# An antibody Fv against a SnoaL-like protein

An arginine projects from a helix of the target, a SnoaL-like domain-containing protein from Sphingomonadales, and meets the third loop of both chains of the starting antibody.

Target: MTDRYADKPFLRLLDSYVLDAIGHLDAANQQWLISAEPSFRHQFGGEGGWREIVRQRMQFPPGMDAAIVETWEKGRVRYREGTGEEADPVAFANTFVDTNFPH

Starting Fv: VH: QVQLVQSGAEVKKPGASVKVSCKAFGYTFEDVFIHWVRQAPGQGLEWVGWIVPQTGKTNYAQKFQGRVTMTRDTSISTAYMELSRLRSDDTAVYYCARDAYLSYAFHIWGQGTMVTVSS VL: DIQMTQSPSSVSASVGDRVTIACRASESIDDDLNWYQQRPGKAPQLLIYAASRLKSGVPSRFSGSGSGTDFTLTINSLQPEDFATYYCQQDKRLPLTFGGGTKLEIK

Predicted structure:
């Protein structure tokens, strides 16, 4: 398994942001991210929680979360129609981030 | 980075077939549908169909039913479109495209492959 | 099939102008409408998806509006690089269909 986050510490926050927006960030990862917020503020700048750090650094416009949710819900339905299987939210988050946010 | 790279230009005679390839880079090929869109010289865009790389399932626009075959080889992250019984009005640039996870908005496009059909 | 009608088919404008391009669907497509820019000799590029959502990296002078059957792409303060052909596309139902295009030319 390739380490997606090797030498790309902010990428974990981006993926987690997308997963959180669609309701698929698990509780353990949520707790870990919250506990690490002082380190994230030091490393990436910004203020507030880890989600606010992402918004600030990426300069997300208003409505980014809604755009993520809408993309996920449409894609999830179409994935099920095309494959007969449920979409993987982690695969969605990785694909969305790789497509929209060069890193 | 995410990109789609297509095979080179083709010149064919009427009645022949053409097979265009589209190699994906920078993402998990199986996760996202590949669409094919064509554009005749000086004309607009026309959707040809899609393929689901994971399963090989396809959906073709009715205009191309019976003449188009879309396939893929997941081991080399490559999609293919084959169009048979070519005629002069099939002369077009053929694009492959994908979205940001099945939204059908084409965020990433290949560079296009010119297919010329002439006698 | 859902038919997409664009107007005008071409428009002449100057750098700094504001341009509006219309797209009409033959039936309601909710907000399932995308806009593309195509420069000569290049592949199309997505500008706007879901009627009004700007793709990352697209300049803020581009905006989209509308829902149902009537949609508009607006370009504020035209730049030299904006002279291209613009297409709308519905993604409500298969087959996916495009408008006929609007060519934006320098005056």
């Amino acid at each position: 398994m390739t380490d997606r986050y090797a030498d790309k510490p902010f990428l974990r926050l981006l993926d987690s942001y997308v997963l959180d927006a669609i309701g698929h960030l698990d509780a353990a990862n949520q707790q870990w991210l919250i506990s690490a917020e002082p380190s994230f503020r030091h490393q990436f700048g910004g203020e507030g929680g880890w989600r606010e750090i992402v918004r600030q650094r990426m300069q997300f416009p208003p409505g980014m979360d809604a755009a993520i949710v809408e993309t996920w819900e449409k894609g999830r339905v179409r994935y099920r129609e095309g494959t007969g299987e449920e979409a993987d939210p982690v695969a969605f988050a990785n694909t969305f981030v790789d497509t929209n946010f060069p890193h | 980075q995410v990109q789609l790279v297509q095979s080179g230009a083709e010149v064919k005679k009427p009645g022949a077939s053409v097979k265009v390839s589209c190699k994906a880079f920078g993402y998990t090929f199986e996760d996202v549908f590949i669409h094919w869109v064509r554009q005749a010289p000086g004309q607009g865009l026309e959707w040809v169909g899609w393929i689901v790389p994971q399963t090989g399932k396809t959906n073709y626009a009715q205009k191309f039913q019976g003449r188009v075959t879309m396939t893929r080889d997941t081991s080399i992250s490559t999609a293919y479109m084959e169009l048979s019984r070519l005629r002069s009005d099939d002369t077009a640039v053929y694009y492959c495209a994908r979205d940001a996870y099945l939204s059908y908005a084409f965020h990433i496009w290949g560079q296009g492959t010119m297919v010329t059909v002439s006698s | 099939d859902i038919q997409m009608t664009q107007s005008p088919s071409s428009v002449s404008a100057s750098v700094g102008d504001r341009v509006t391009i219309a797209c009409r669907a033959s039936e309601s497509i909710d907000d399932d409408l995308n806009w593309y820019q195509q420069r000569p000799g290049k592949a199309p590029q997505l500008l706007i998806y879901a009627a009004s959502r700007l793709k990352s990296g697209v300049p803020s002078r581009f905006s989209g509006s509308g829902s149902g059957t009537d949609f508009t792409l607006t370009i504020n303060s035209l730049q030299p690089e904006d002279f291209a052909t613009y297409y709308c596309q519905q993604d409500k139902r298969l087959p996916l269909t495009f408008g006929g295009g609007t060519k934006l030319e320098i005056k």

Numbering is sequential along each chain. Antibody residues carry VH or VL, and unprefixed residues belong to the target. The arginine, R78, forms a charged stretch with E70 and K74, while Y79, A87, A91, F92 and T95 offer a less polar surface.

The structures and binding outcomes here are computational predictions and have not been measured experimentally. Each round mutates the parent sequence, meaning the best design so far.

1. VH D31→W + VH D99→T + VH Y101→L replaces two peripheral aspartates and a tyrosine lying against Y79, A87, A91, F92 and T95. The combination is expected to reduce affinity. No reliable pose emerges, so the lost aromatic packing is only a candidate cause.

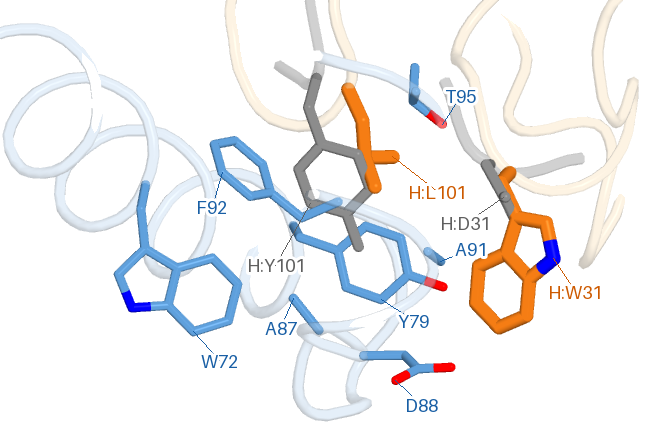
VH Y101→L + VH D31→W near Y79, A91 and F92, with old side chains gray, new ones orange and target residues blue. In every panel, a dashed line is a polar contact in that particular model; the text counts only contacts that most of the models share.

2. VH L102→F + VH Y104→D alters two neighbors of R78, the leucine also touching G75 and Y79. The pair is predicted to destabilize the complex. Its contacts are uncertain, but a negative charge may be a poor substitute for a ring against the arginine.

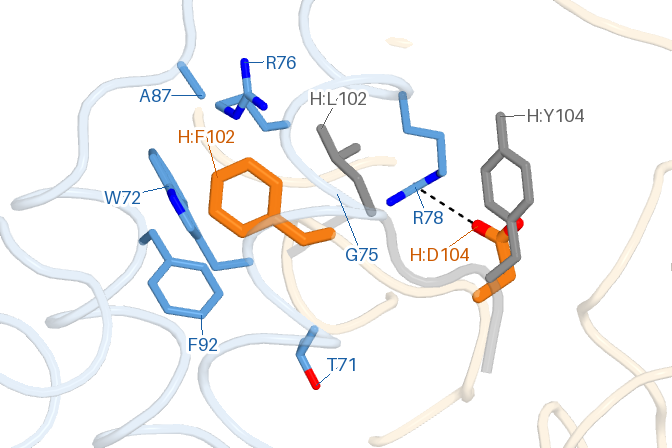
VH L102→F + VH Y104→D beside G75 and R78.

3. In VH V32→A + VH W50→Y, the original valine grazes T95 and the tryptophan rests on G82. Reduced affinity is expected. The model cannot place this variant securely, though both smaller side chains could leave gaps.

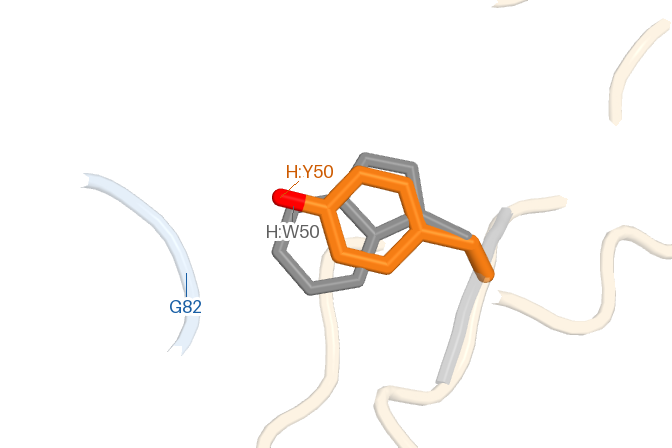
VH W50→Y near G82, overlaid on the parent's pose.

4. VH Y101→F + VL D91→R removes the hydroxyl from the tyrosine against F92 and reverses the charge of an aspartate paired with R78. This is predicted to destabilize the complex. Repulsion between arginines is plausible, although no dependable structure shows it.

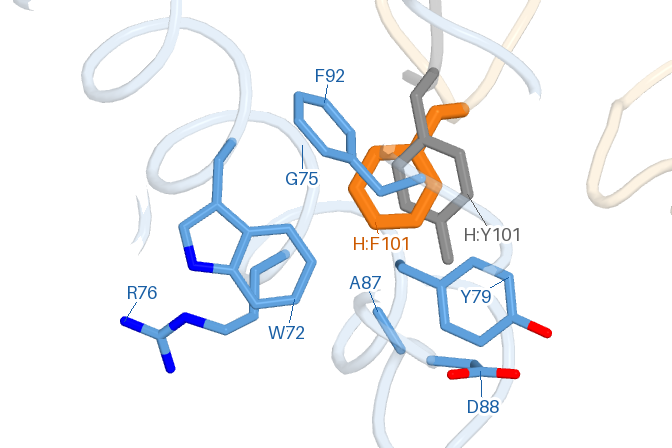
VH Y101→F among W72, Y79 and F92.

5. VH K57→Y + VL S56→Q changes a lysine that skims G82 and a serine hydrogen-bonded to the N100 backbone. Together they are expected to reduce affinity. The geometry is unresolved, but glutamine may be too long to keep that bond.

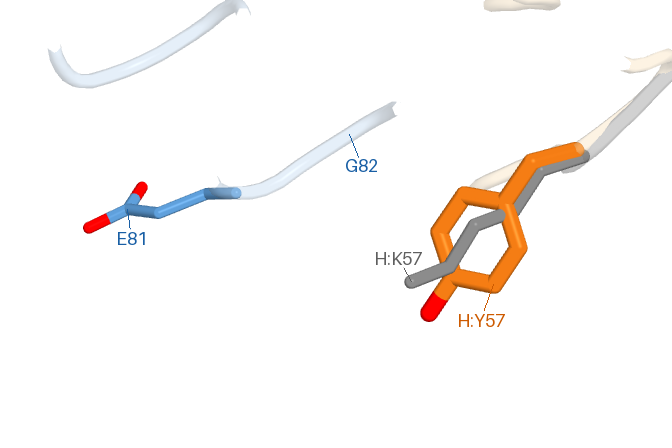
VH K57→Y near E81 and G82, overlaid on the parent's pose.

6. VH Y101→R + VL Y49→F replaces the tyrosine against F92 and a framework tyrosine at the fringe of A67 and T71. The prediction is a less stable complex, with no trustworthy pose. A charge probably suits the largely nonpolar surface around F92 poorly.

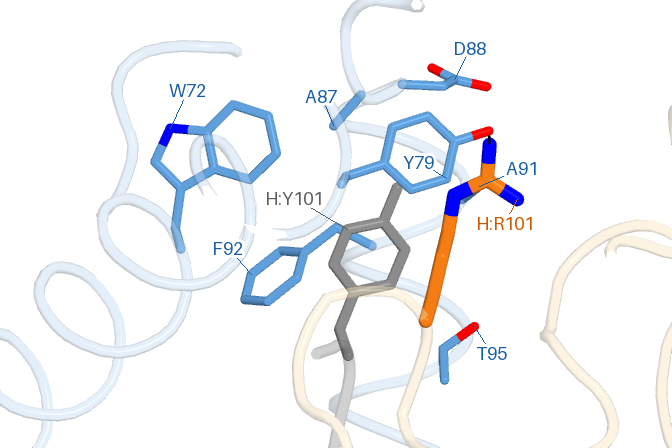
VH Y101→R among Y79, D88 and F92.

7. VH Y104→F + VL D91→F acts on two partners of R78, one packing against it and one forming a salt bridge. The mutations are expected to reduce affinity. New contacts cannot be assigned, but losing the charge pair seems costlier than losing a hydroxyl.

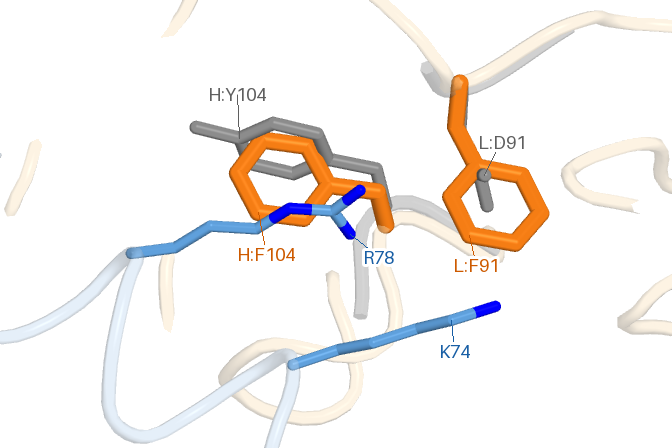
VL D91→F + VH Y104→F near K74 and R78, overlaid on the parent's pose.

8. VH D99→Q + VL R53→T replaces an aspartate in marginal contact with T99 and an arginine that lies on A67 and pairs with E70. This is predicted to destabilize the complex severely. Threonine cannot form that salt bridge, a likely cause that the uncertain structure cannot confirm.

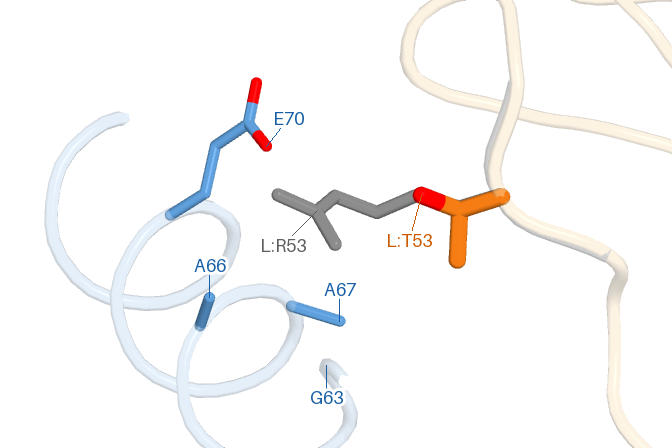
VL R53→T near A67 and E70, overlaid on the parent's pose.

9. VH Y101→V + VH Y104→F changes the tyrosines facing F92 and R78, respectively. Affinity is expected to fall. No pose is convincing, but valine is probably too short to span the surface the first ring covers.

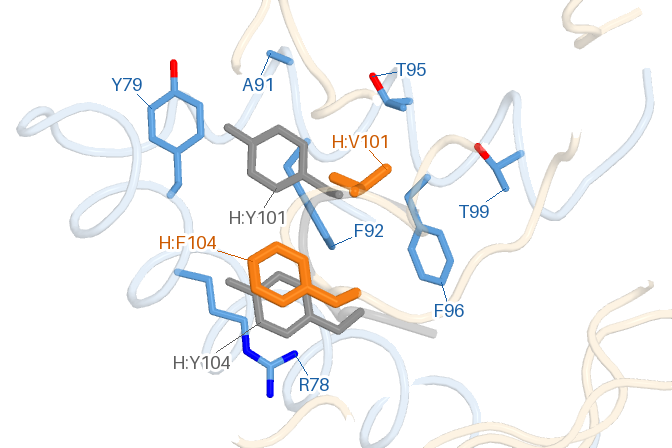
VH Y101→V + VH Y104→F with R78, F92 and T95.

10. VH Y101→F + VH Y104→K + VH I108→L alters the same tyrosines and an isoleucine that brushes T99. A large reduction in affinity is expected. Lysine beside R78 could be repelled, though without a settled pose this remains conjecture.

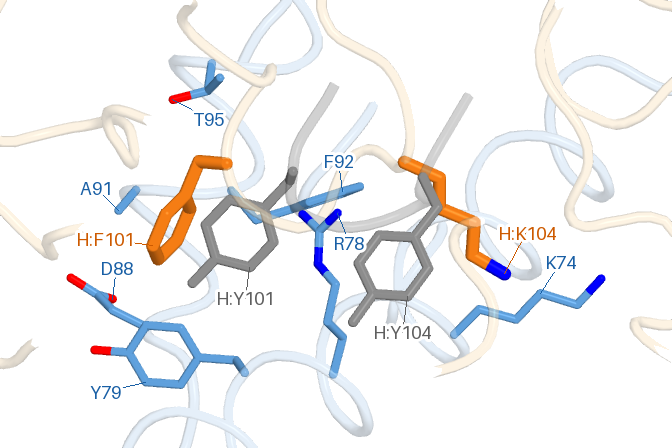
VH Y101→F + VH Y104→K with K74, R78 and F92.

11. VH F33→Q + VH Q54→F + VH Y101→N replaces the rings that pack against Y79 and a glutamine hydrogen-bonded to it. The set is predicted to destabilize the complex. Its arrangement is unclear, but Y79 presumably loses much of its aromatic cover.

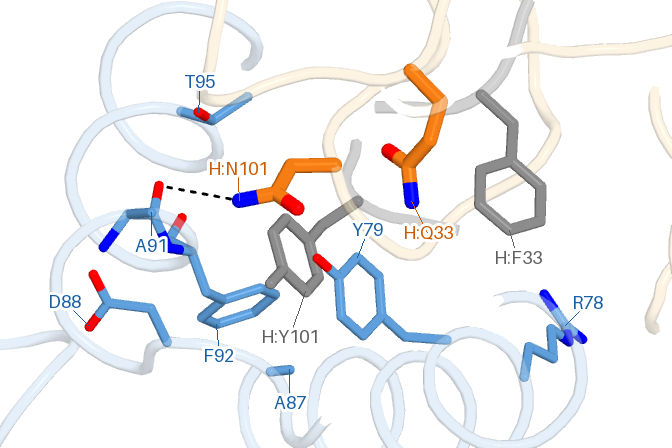
VH Y101→N + VH F33→Q around Y79 and F92.

12. VH Y101→W + VH S103→W enlarges the ring against F92 and a serine whose backbone bonds to R78. Predicted affinity is essentially unchanged, so the starting design remains the parent sequence. VH W101 keeps most of the tyrosine's contacts, while VH W103 retains the backbone bond and reaches E70, T71 and K74. The contacts do not explain why the added packing brings no gain.

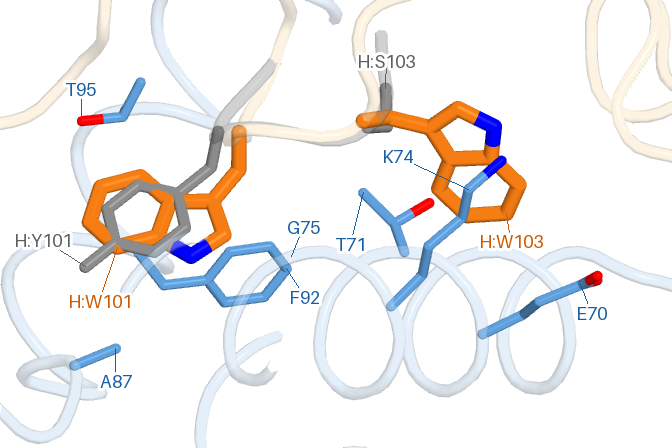
VH Y101→W + VH S103→W with E70, K74 and F92.

13. VH Y101→P + VH L102→H replaces the same tyrosine and the leucine against G75, R78 and Y79. The pair is expected to reduce affinity. The variant has no well-defined pose; proline removes the aromatic ring and may distort the loop.

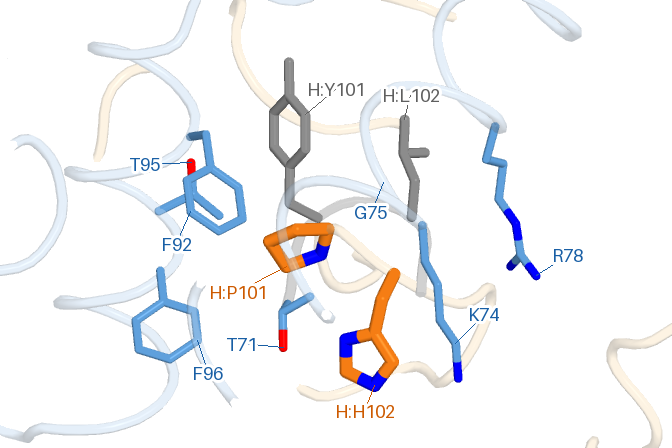
VH Y101→P + VH L102→H near G75, R78 and F92.

14. VH Y101→F + VH L102→H changes the same two residues, both in contact with Y79. The pair is predicted to stabilize the complex and enters the parent sequence. VH F101 sits against W72, G75, A87 and F92, and VH H102 against G75 and Y79, while K74 trades a salt bridge with VL D31 for one with VL D91. Only VH position 101 differs from round 13, so phenylalanine is favored over proline, probably for its flat, nonpolar ring. The gain over the starting design cannot be assigned to either mutation alone.

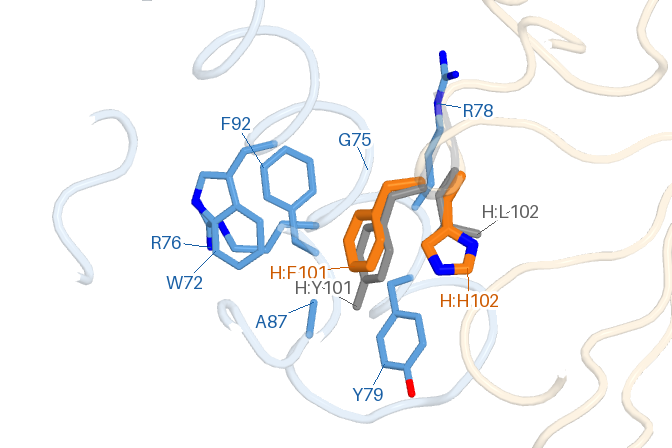
VH Y101→F + VH L102→H among W72, G75, Y79 and F92.

15. VH H102→L + VL D91→N + VL K92→R changes the histidine on G75 and Y79, the aspartate bridging K74 and R78, and a lysine just reaching R78. This is expected to reduce affinity and is not kept. Leucine touches the same residues as histidine, and VL R92 finds no lasting partner. VL N91 keeps its backbone bond but loses the salt bridges, the likeliest cause, although contacts also shift elsewhere.

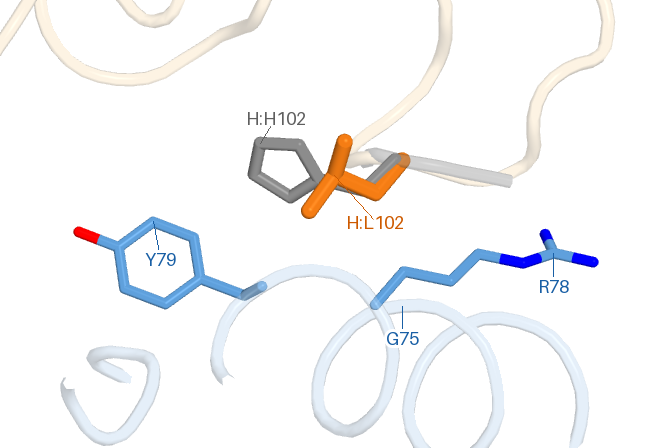
VH H102→L beside G75, R78 and Y79.

16. VH V52→L + VH S103→T adds a carbon each to a valine on G82 and the serine whose backbone bonds to R78. Enhanced affinity is expected, and both mutations carry forward. VH L52 now meets Y79 and VH T103 meets K74. Nearby, VH W50 gains contact with G82, VH K57 exchanges a bond to the E81 backbone for packing against T83, and VH F101 shifts toward T71. The modest extra bulk may improve the fit along the helix.

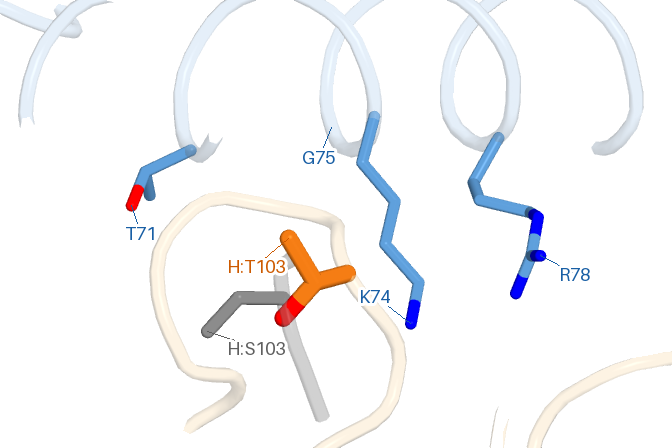
VH S103→T near T71, K74 and R78.

17. VH Q54→K + VH A100→L + VL D31→N changes a glutamine that now only grazes Y79 and two residues lacking steady contacts in the parent sequence. The trio is predicted to stabilize the complex and is retained. VH L100 nestles against T95 and takes over the contacts with T71, F96 and T99 from VH F101, which moves onto A87 and A91. VL N31 hydrogen-bonds to E70 and K74, VL S56 regains its bond to N100, and VH K54 stays peripheral. Leucine probably fills space that alanine cannot, while a neutral amide can engage both charges without repelling E70. Neither effect is isolated.

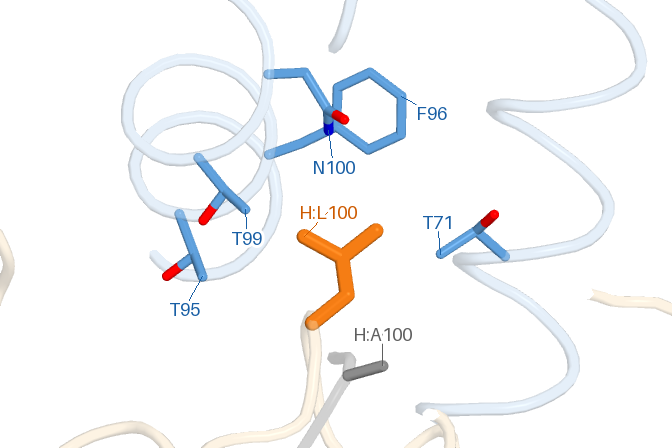
VH A100→L among T71, T95, F96 and T99.

The best design comes from round 17 and is expected to bind far more strongly than the start. It carries VH V52→L + VH Q54→K + VH A100→L + VH Y101→F + VH L102→H + VH S103→T + VL D31→N.

Final Fv: VH: QVQLVQSGAEVKKPGASVKVSCKAFGYTFEDVFIHWVRQAPGQGLEWVGWILPKTGKTNYAQKFQGRVTMTRDTSISTAYMELSRLRSDDTAVYYCARDLFHTYAFHIWGQGTMVTVSS VL: DIQMTQSPSSVSASVGDRVTIACRASESIDNDLNWYQQRPGKAPQLLIYAASRLKSGVPSRFSGSGSGTDFTLTINSLQPEDFATYYCQQDKRLPLTFGGGTKLEIK

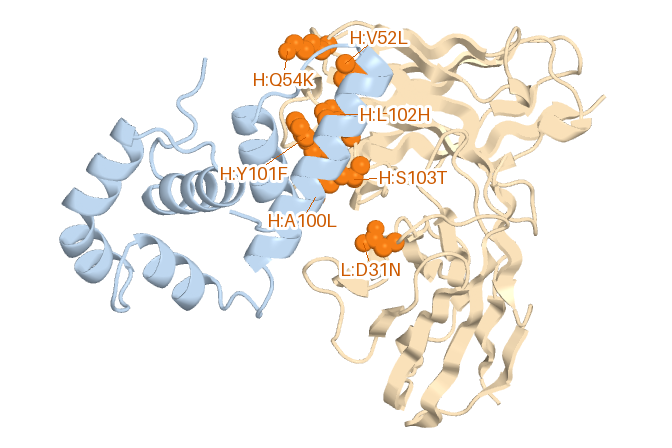
The final complex, with the target pale blue, the antibody pale orange and side chains that differ from the start as orange spheres.

What does this target want from a binder? The predictions favor nonpolar packing from the third VH loop, with leucine at VH 100 against F96 and an aromatic ring at VH 101 against F92. Histidine at VH 102 and threonine at VH 103 fit along the helix bearing R78, while VH F33 and VH L52 cover Y79.

Along the charged stretch, the predictions favor aspartates at VL 32 and VL 91 for K74 and R78, tyrosine at VH 104 against R78, arginine at VL 53 for E70, and a neutral amide at VL 31.

They disfavor nonaromatic residues at VH 101, charges at VH 104, and loss of the salt bridges from VL 53 or VL 91. Because every round combines mutations, these preferences are mostly inferred from patterns across variants.